# Mutating a minibinder against the msa1 RRM domain

The target was the RRM domain of msa1, a multicopy suppressor of sporulation protein from Schizosaccharomyces pombe.

Target sequence: ACLFVASLNSSRSEEELTATVKDYFQQWGPLLHVKVLKDWLQRPYSFVQFQNTDDASKALSEAQNTILDGRHIRIERAKV

Starting binder: QSSGRLRSARVTHNGRTFDASYFIPEDDDDEDGDYPWDVSWFDERENDWLAKQFKAPRDARTIRDGNETFRRLN

Here is the predicted structure of the unmutated complex.
């Protein structure tokens, strides 16, 4: 199960964001993979893959619009 | 400001087809020219994410660029 996470802190490197996102989302359960990417305006976003679908569903609901590294994050379910 | 809403597509890359996610700029009134299509898919073989930005009109349904063919699902 995979979540799309947007509105990440753009003043961080991709390596820093990867670590920050991993540390944050692990609280909902074990992760398979975290990838940070940049869009056409160099805005960072991430895909967060959970081992368990139930954990991803809880994270989607509970982490929505919470503050991570000073930014209110936006989360959507990804079909990848 | 954040990326646009996530949508679904299929991508063919080097003869393999993937479920993919994409977004384009949130734009209500500017219909001129090409838009960036940020497309991402997970390759289980490589255990990694691949990403490509396509350029196409906002109403495109299929985009071909090099070894990639993109087809939107929504």
């Amino acid at each position: 199960a995979c979540l799309f996470v947007a509105s990440l802190n753009s003043s961080r490197s991709e390596e820093e964001l990867t670590a920050t996102v991993k540390d944050y989302f692990q609280q909902w359960g074990p992760l398979l993979h975290v990838k940070v990417l940049k869009d056409w305006l160099q805005r960072p976003y991430s895909f967060v893959q959970f081992q368990n679908t139930d954990d991803a569903s809880k994270a989607l609901s509970e982490a929505q619009n919470t503050i991570l590294d000073g930014r209110h994050i936006r989360i959507e379910r990804a079909k990848v | 400001q954040s990326s646009g809403r996530l949508r679904s597509a299929r991508v063919t890359h080097n003869g393999r087809t993937f479920d993919a996610s994409y977004f384009i700029p949130e734009d209500d009134d500017d219909e001129d020219g090409d838009y960036p299509w940020d497309v991402s898919w997970f390759d289980e073989r490589e255990n990694d994410w691949l990403a490509k930005q396509f350029k196409a009109p906002r109403d495109a349904r299929t985009i071909r660029d090099g070894n990639e063919t993109f087809r939107r699902l929504n």

All structures were computed models, and all effects on binding were predicted from them rather than measured.

## Round 1: S3W and G4K

S3W with G4K scored below the starting design, which remained the running best. In this binder loop, Ser3 and Gly4 had made backbone hydrogen bonds to target Arg74, and Ser3 had also bonded to target Asp39. Trp3 instead packed against target Arg74, Ile75 and Glu76, while Lys4 formed a salt bridge with target Asp39 but approached the target's positive Arg43. The new contacts apparently did not repay the lost bonds.

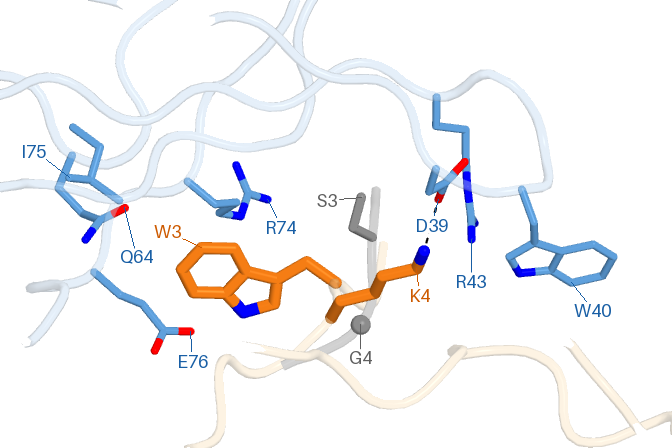
S3W and G4K near target Asp39, Arg43 and Arg74, with the old binder laid onto the new pose, old side chains gray, new ones orange and target residues blue. The close-ups each come from a single predicted structure, whose polar contacts are dashed; only those that persist from model to model count as bonds in the text.

## Round 2: S21F

S21F scored above the running best and was kept. On the binder's second strand, serine had reached only target Phe47. The larger ring also lay against target Ala78, Lys79 and Val80, plausibly burying more nonpolar surface.

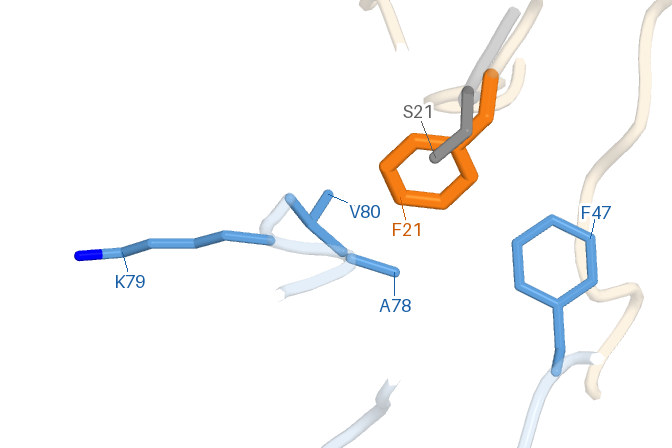
S21F beside target Phe47, Ala78, Lys79 and Val80.

## Round 3: D38N

D38N scored below the running best and was dropped. Asp38, on the binder's third strand, had hydrogen-bonded to the backbone of target Trp40. Asparagine still touched target Asp39 and Trp40 but bonded to target Tyr45 instead, suggesting that the backbone bond was the more valuable one.

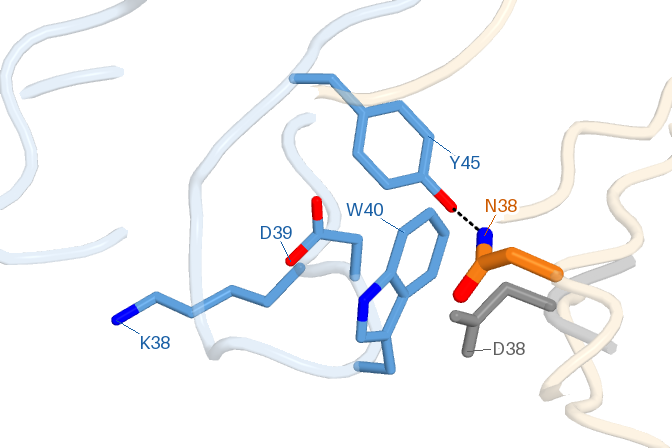
D38N with target Asp39, Trp40 and Tyr45.

## Round 4: L6K and D38N

Combining L6K with D38N scored far below the running best, and neither was kept. The binder's loop residue Leu6 had rested against target Phe4, Phe47 and Ala78, with a backbone hydrogen bond to target Glu76. The variant could not be placed reliably. Since D38N alone had cost less, a charge facing this nonpolar patch probably added to the damage.

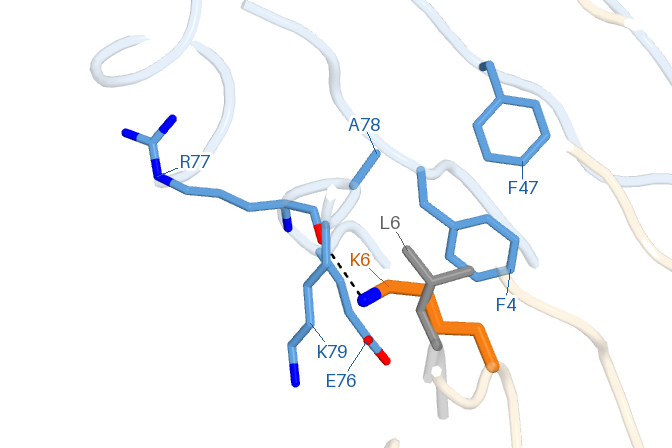
L6K near target Phe4, Phe47, Glu76 and Ala78.

## Round 5: G4F

With G4F, the design scored below the running best, so glycine stayed. The new ring met the target's Phe4 and Ala6, but binder positions 3 and 4 lost their backbone hydrogen bonds to target Arg74. Glycine may have allowed a loop shape that larger residues disfavored.

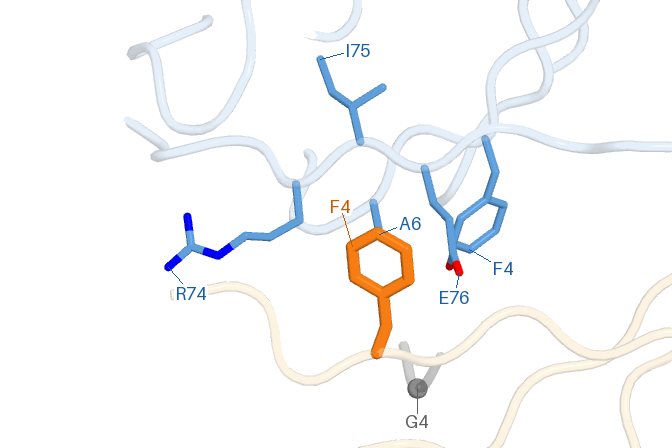
G4F beside the target's Phe4, Ala6 and Arg74.

## Round 6: S40N

S40N scored far below the running best and was discarded. Binder Ser40, on the third strand, had hydrogen-bonded to target Tyr45 and touched target Phe47. Asparagine kept both contacts and added target Leu37, so local contacts did not explain the fall. Binder residues 2 to 4 lost backbone hydrogen bonds to the target, perhaps because the extra bulk shifted the binder.

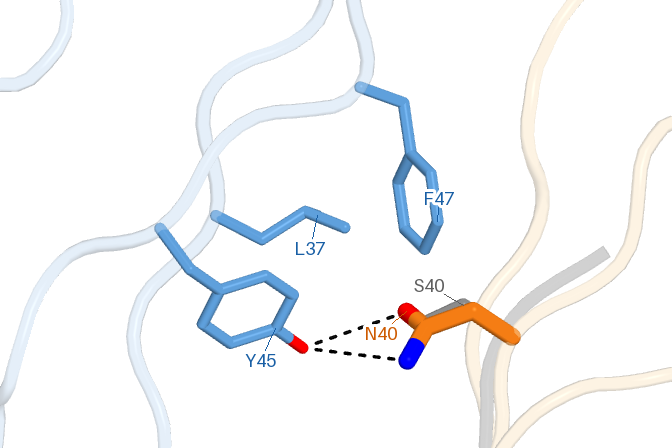
S40N among target Leu37, Tyr45 and Phe47.

## Round 7: D19E and D28S

The pair D19E and D28S scored below the running best and was set aside. Binder Glu19 touched target Val80 as aspartate had, while loop position 28 lost its marginal contact with target Trp40. These small changes did not clearly explain the result or identify the mutation responsible.

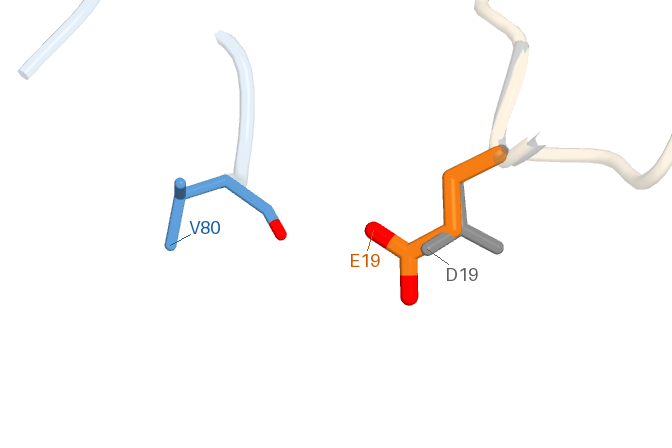
D19E next to target Val80.

## Round 8: P25Q and Q53V

Together, P25Q and Q53V scored above the running best, and both were carried forward. The binder's loop residue Pro25 had leaned on target Arg43, whereas glutamine hydrogen-bonded to target Asp39 and Arg43 and packed against target Trp40. On the binder's fourth strand, Val53 settled against that tryptophan, which Gln53 had only grazed, and Lys55 joined it. Either the amide's bonds or the added packing could have helped, as neither mutation was tested alone.

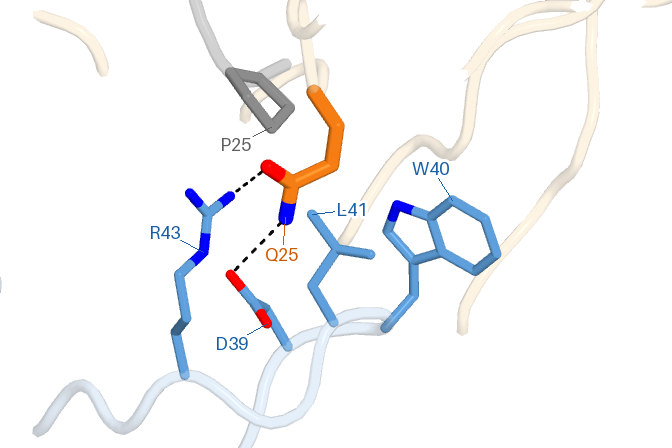
P25Q with target Asp39, Trp40, Leu41 and Arg43.

## Round 9: F21S

The reversion F21S scored about level with the running best, which retained Phe21. Serine again touched only target Phe47, while binder Trp49 regained contact with target Val80. The ring's earlier advantage thus seemed to depend on the rest of the interface.

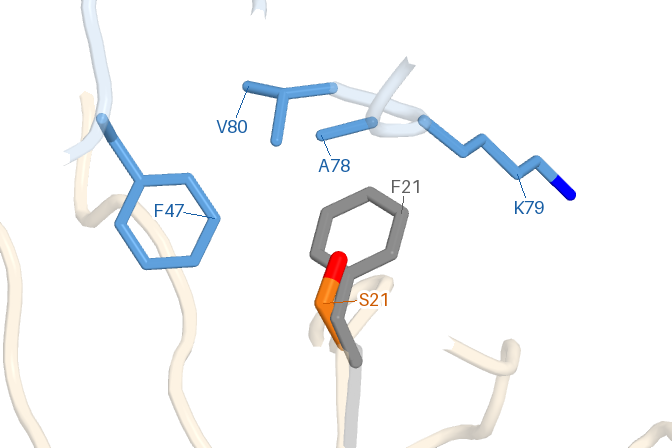
F21S near target Phe47, Ala78, Lys79 and Val80.

## Round 10: D38E

D38E scored on a par with the running best and was not adopted. Like aspartate, glutamate hydrogen-bonded to the backbone of target Trp40, despite lying near the target's negative Asp39. A longer side chain was apparently tolerated when it still offered a carboxylate.

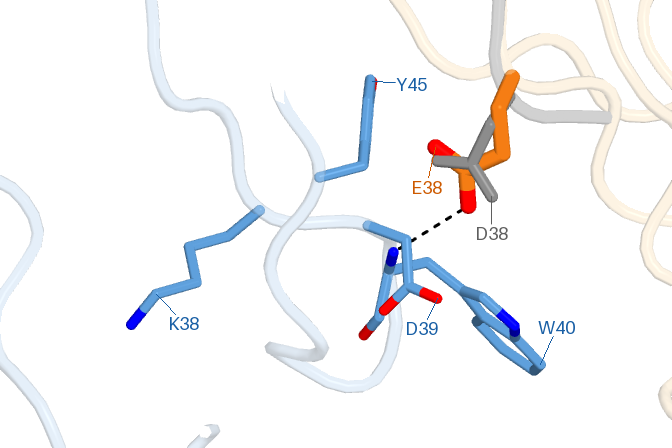
D38E beside target Asp39, Trp40 and Tyr45.

## Round 11: D38F and D48P

D38F with D48P scored far below the running best and was rejected. No dependable bound arrangement emerged. The mutations removed both the binder carboxylate that bonded to target Trp40 and the one that formed a salt bridge with target Lys35. Proline could also have distorted the binder's fourth strand, but these effects could not be separated.

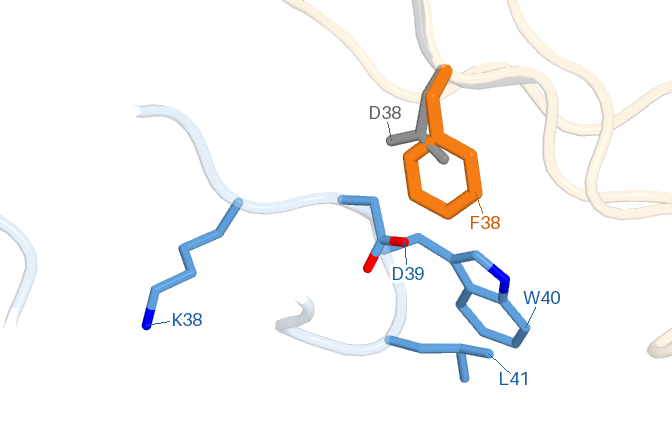
D38F near target Asp39 and Trp40, with the variant laid onto the earlier design's pose.

## Round 12: D38Y

On its own, D38Y scored far below the running best, so aspartate stayed. The binder's placement was again uncertain, leaving no new contacts to interpret. A bulky ring probably could not fit where the carboxylate had approached the backbone of target Trp40.

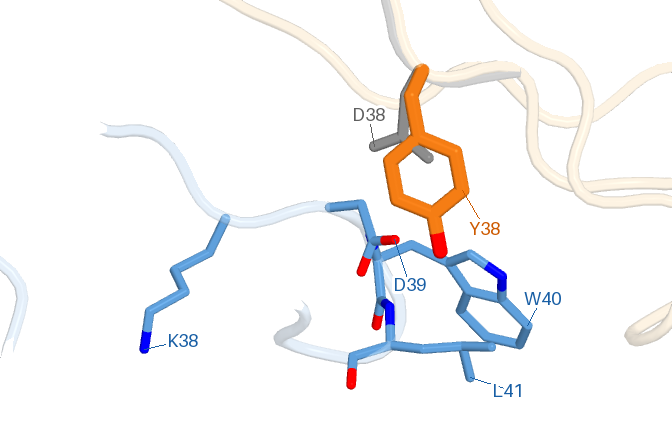
D38Y near target Asp39 and Trp40, with the variant overlaid on the earlier design's pose.

## Round 13: F23W

F23W scored about the same as the running best, which kept phenylalanine. On the binder's second strand, tryptophan preserved the packing against target Phe4 and Tyr45 but lost contact with target Asp39. Either ring seemed to suit this aromatic surface.

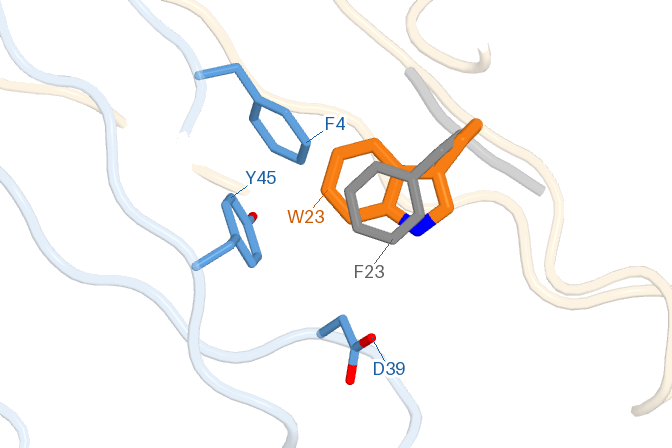
F23W with target Phe4, Asp39 and Tyr45.

## Round 14: F23V and W49Y

The variant carrying F23V and W49Y scored below the running best and was dropped. Binder Val23 only brushed target Phe4 and no longer reached target Asp39 or Tyr45. On the binder's fourth strand, Trp49 had covered target Cys2, Lys35, Phe47 and Gln49, hydrogen-bonding to the last. Tyrosine traded target Cys2 and Gln49 for His33 and Leu37. Either reduction in size could have been costly.

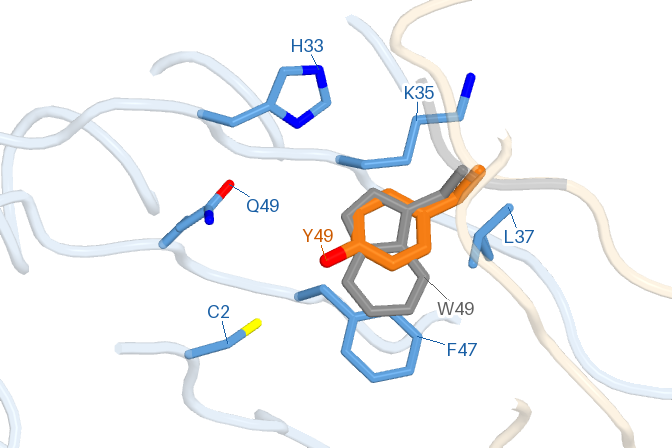
W49Y among target Cys2, His33, Lys35, Leu37, Phe47 and Gln49.

## Round 15: R5H and W49G

R5H plus W49G scored far below the running best, and both were discarded. The model gave no trustworthy placement. The binder's loop residue Arg5 had scarcely touched target Glu76, so losing the broad ring of binder Trp49 was the likelier cause, although it was not isolated.

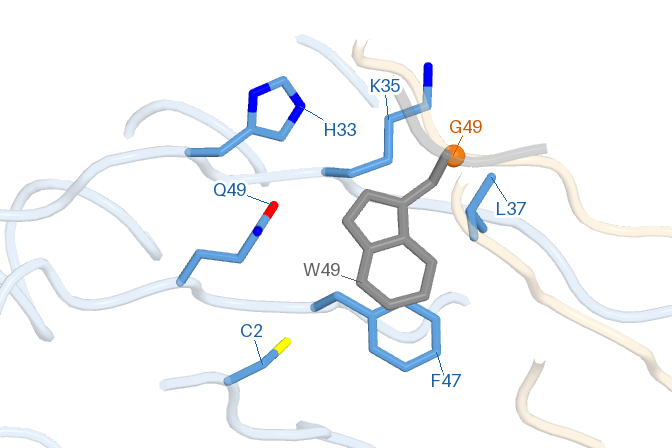
W49G near target Cys2, Lys35, Phe47 and Gln49, with the variant laid onto the earlier design's pose.

## Round 16: D38A

D38A scored far below the running best and was not kept. Alanine lost the hydrogen bond to target Trp40 and only skimmed target Asp39 and Tyr45, while binder Trp49 lost its hold on target Gln49. Relieving the like-charge pairing with target Asp39 apparently could not compensate.

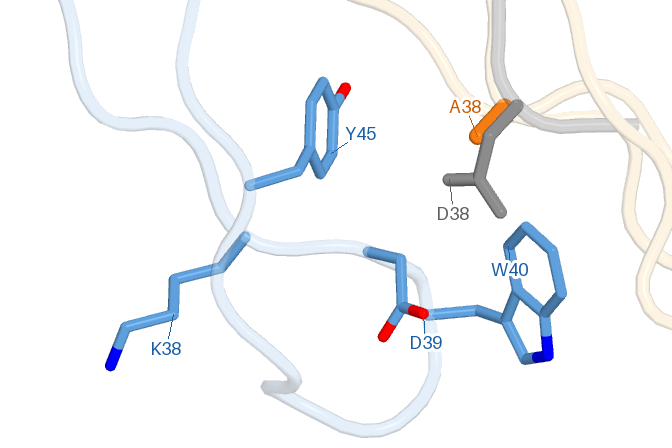
D38A beside target Asp39, Trp40 and Tyr45.

## Round 17: L50K

L50K scored above the running best and was adopted. Neither leucine nor lysine at this position on the binder's fourth strand made steady contact with the target. Binder Ser8 gained packing against target Val80, but the contacts offered no direct explanation for the improvement.

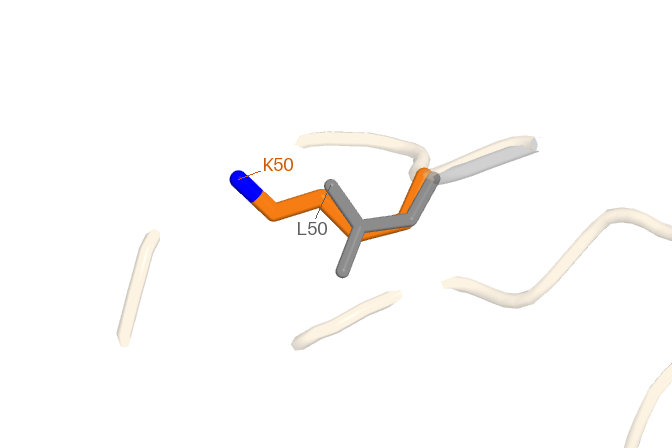
L50K, with no target residue close enough to be drawn.

## The final design

The best design overall carried S21F, P25Q, L50K and Q53V. It scored far above the start, and its interface was predicted with confidence.

Final binder: QSSGRLRSARVTHNGRTFDAFYFIQEDDDDEDGDYPWDVSWFDERENDWKAKVFKAPRDARTIRDGNETFRRLN

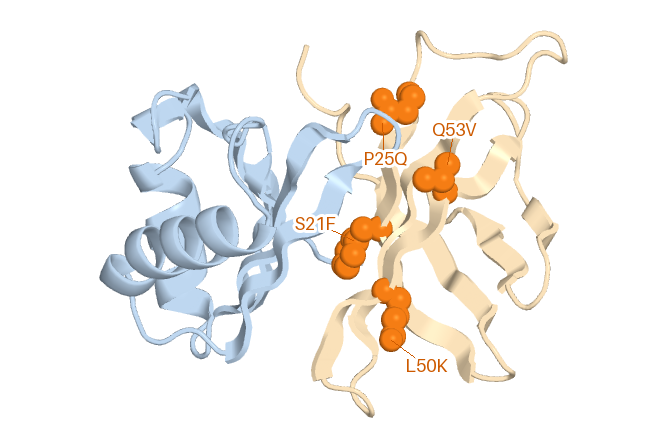
The whole final complex, with the target pale blue, the binder pale orange and side chains that differ from the start as orange spheres.

## What this target wanted from a binder

The predictions favored nonpolar cover for the target's exposed strands, with binder Leu6 against target Phe4, an aromatic residue at binder position 23 against target Phe4 and Tyr45, and binder Trp49 across target Cys2, Lys35, Phe47 and Gln49. The losses at these positions all came from paired mutations, so their individual weights remained uncertain. Binder Phe21 helped early but later proved dispensable.

Around the target's Asp39 and Trp40, the clearest preference was for a carboxylate at binder position 38, either aspartate or glutamate, bonded to the Trp40 backbone. Binder Gln25 and Val53 were favored as a pair in the same region. Elsewhere in the binder, the predictions preferred a small serine to asparagine at position 40, facing target Tyr45, and lysine to leucine at position 50, away from the interface.

The changes to avoid, on these predictions, were neutral replacements at binder position 38, added bulk at Gly4 or Ser40 and, less certainly, a charge at position 6, proline at 48 or small side chains at 23 and 49.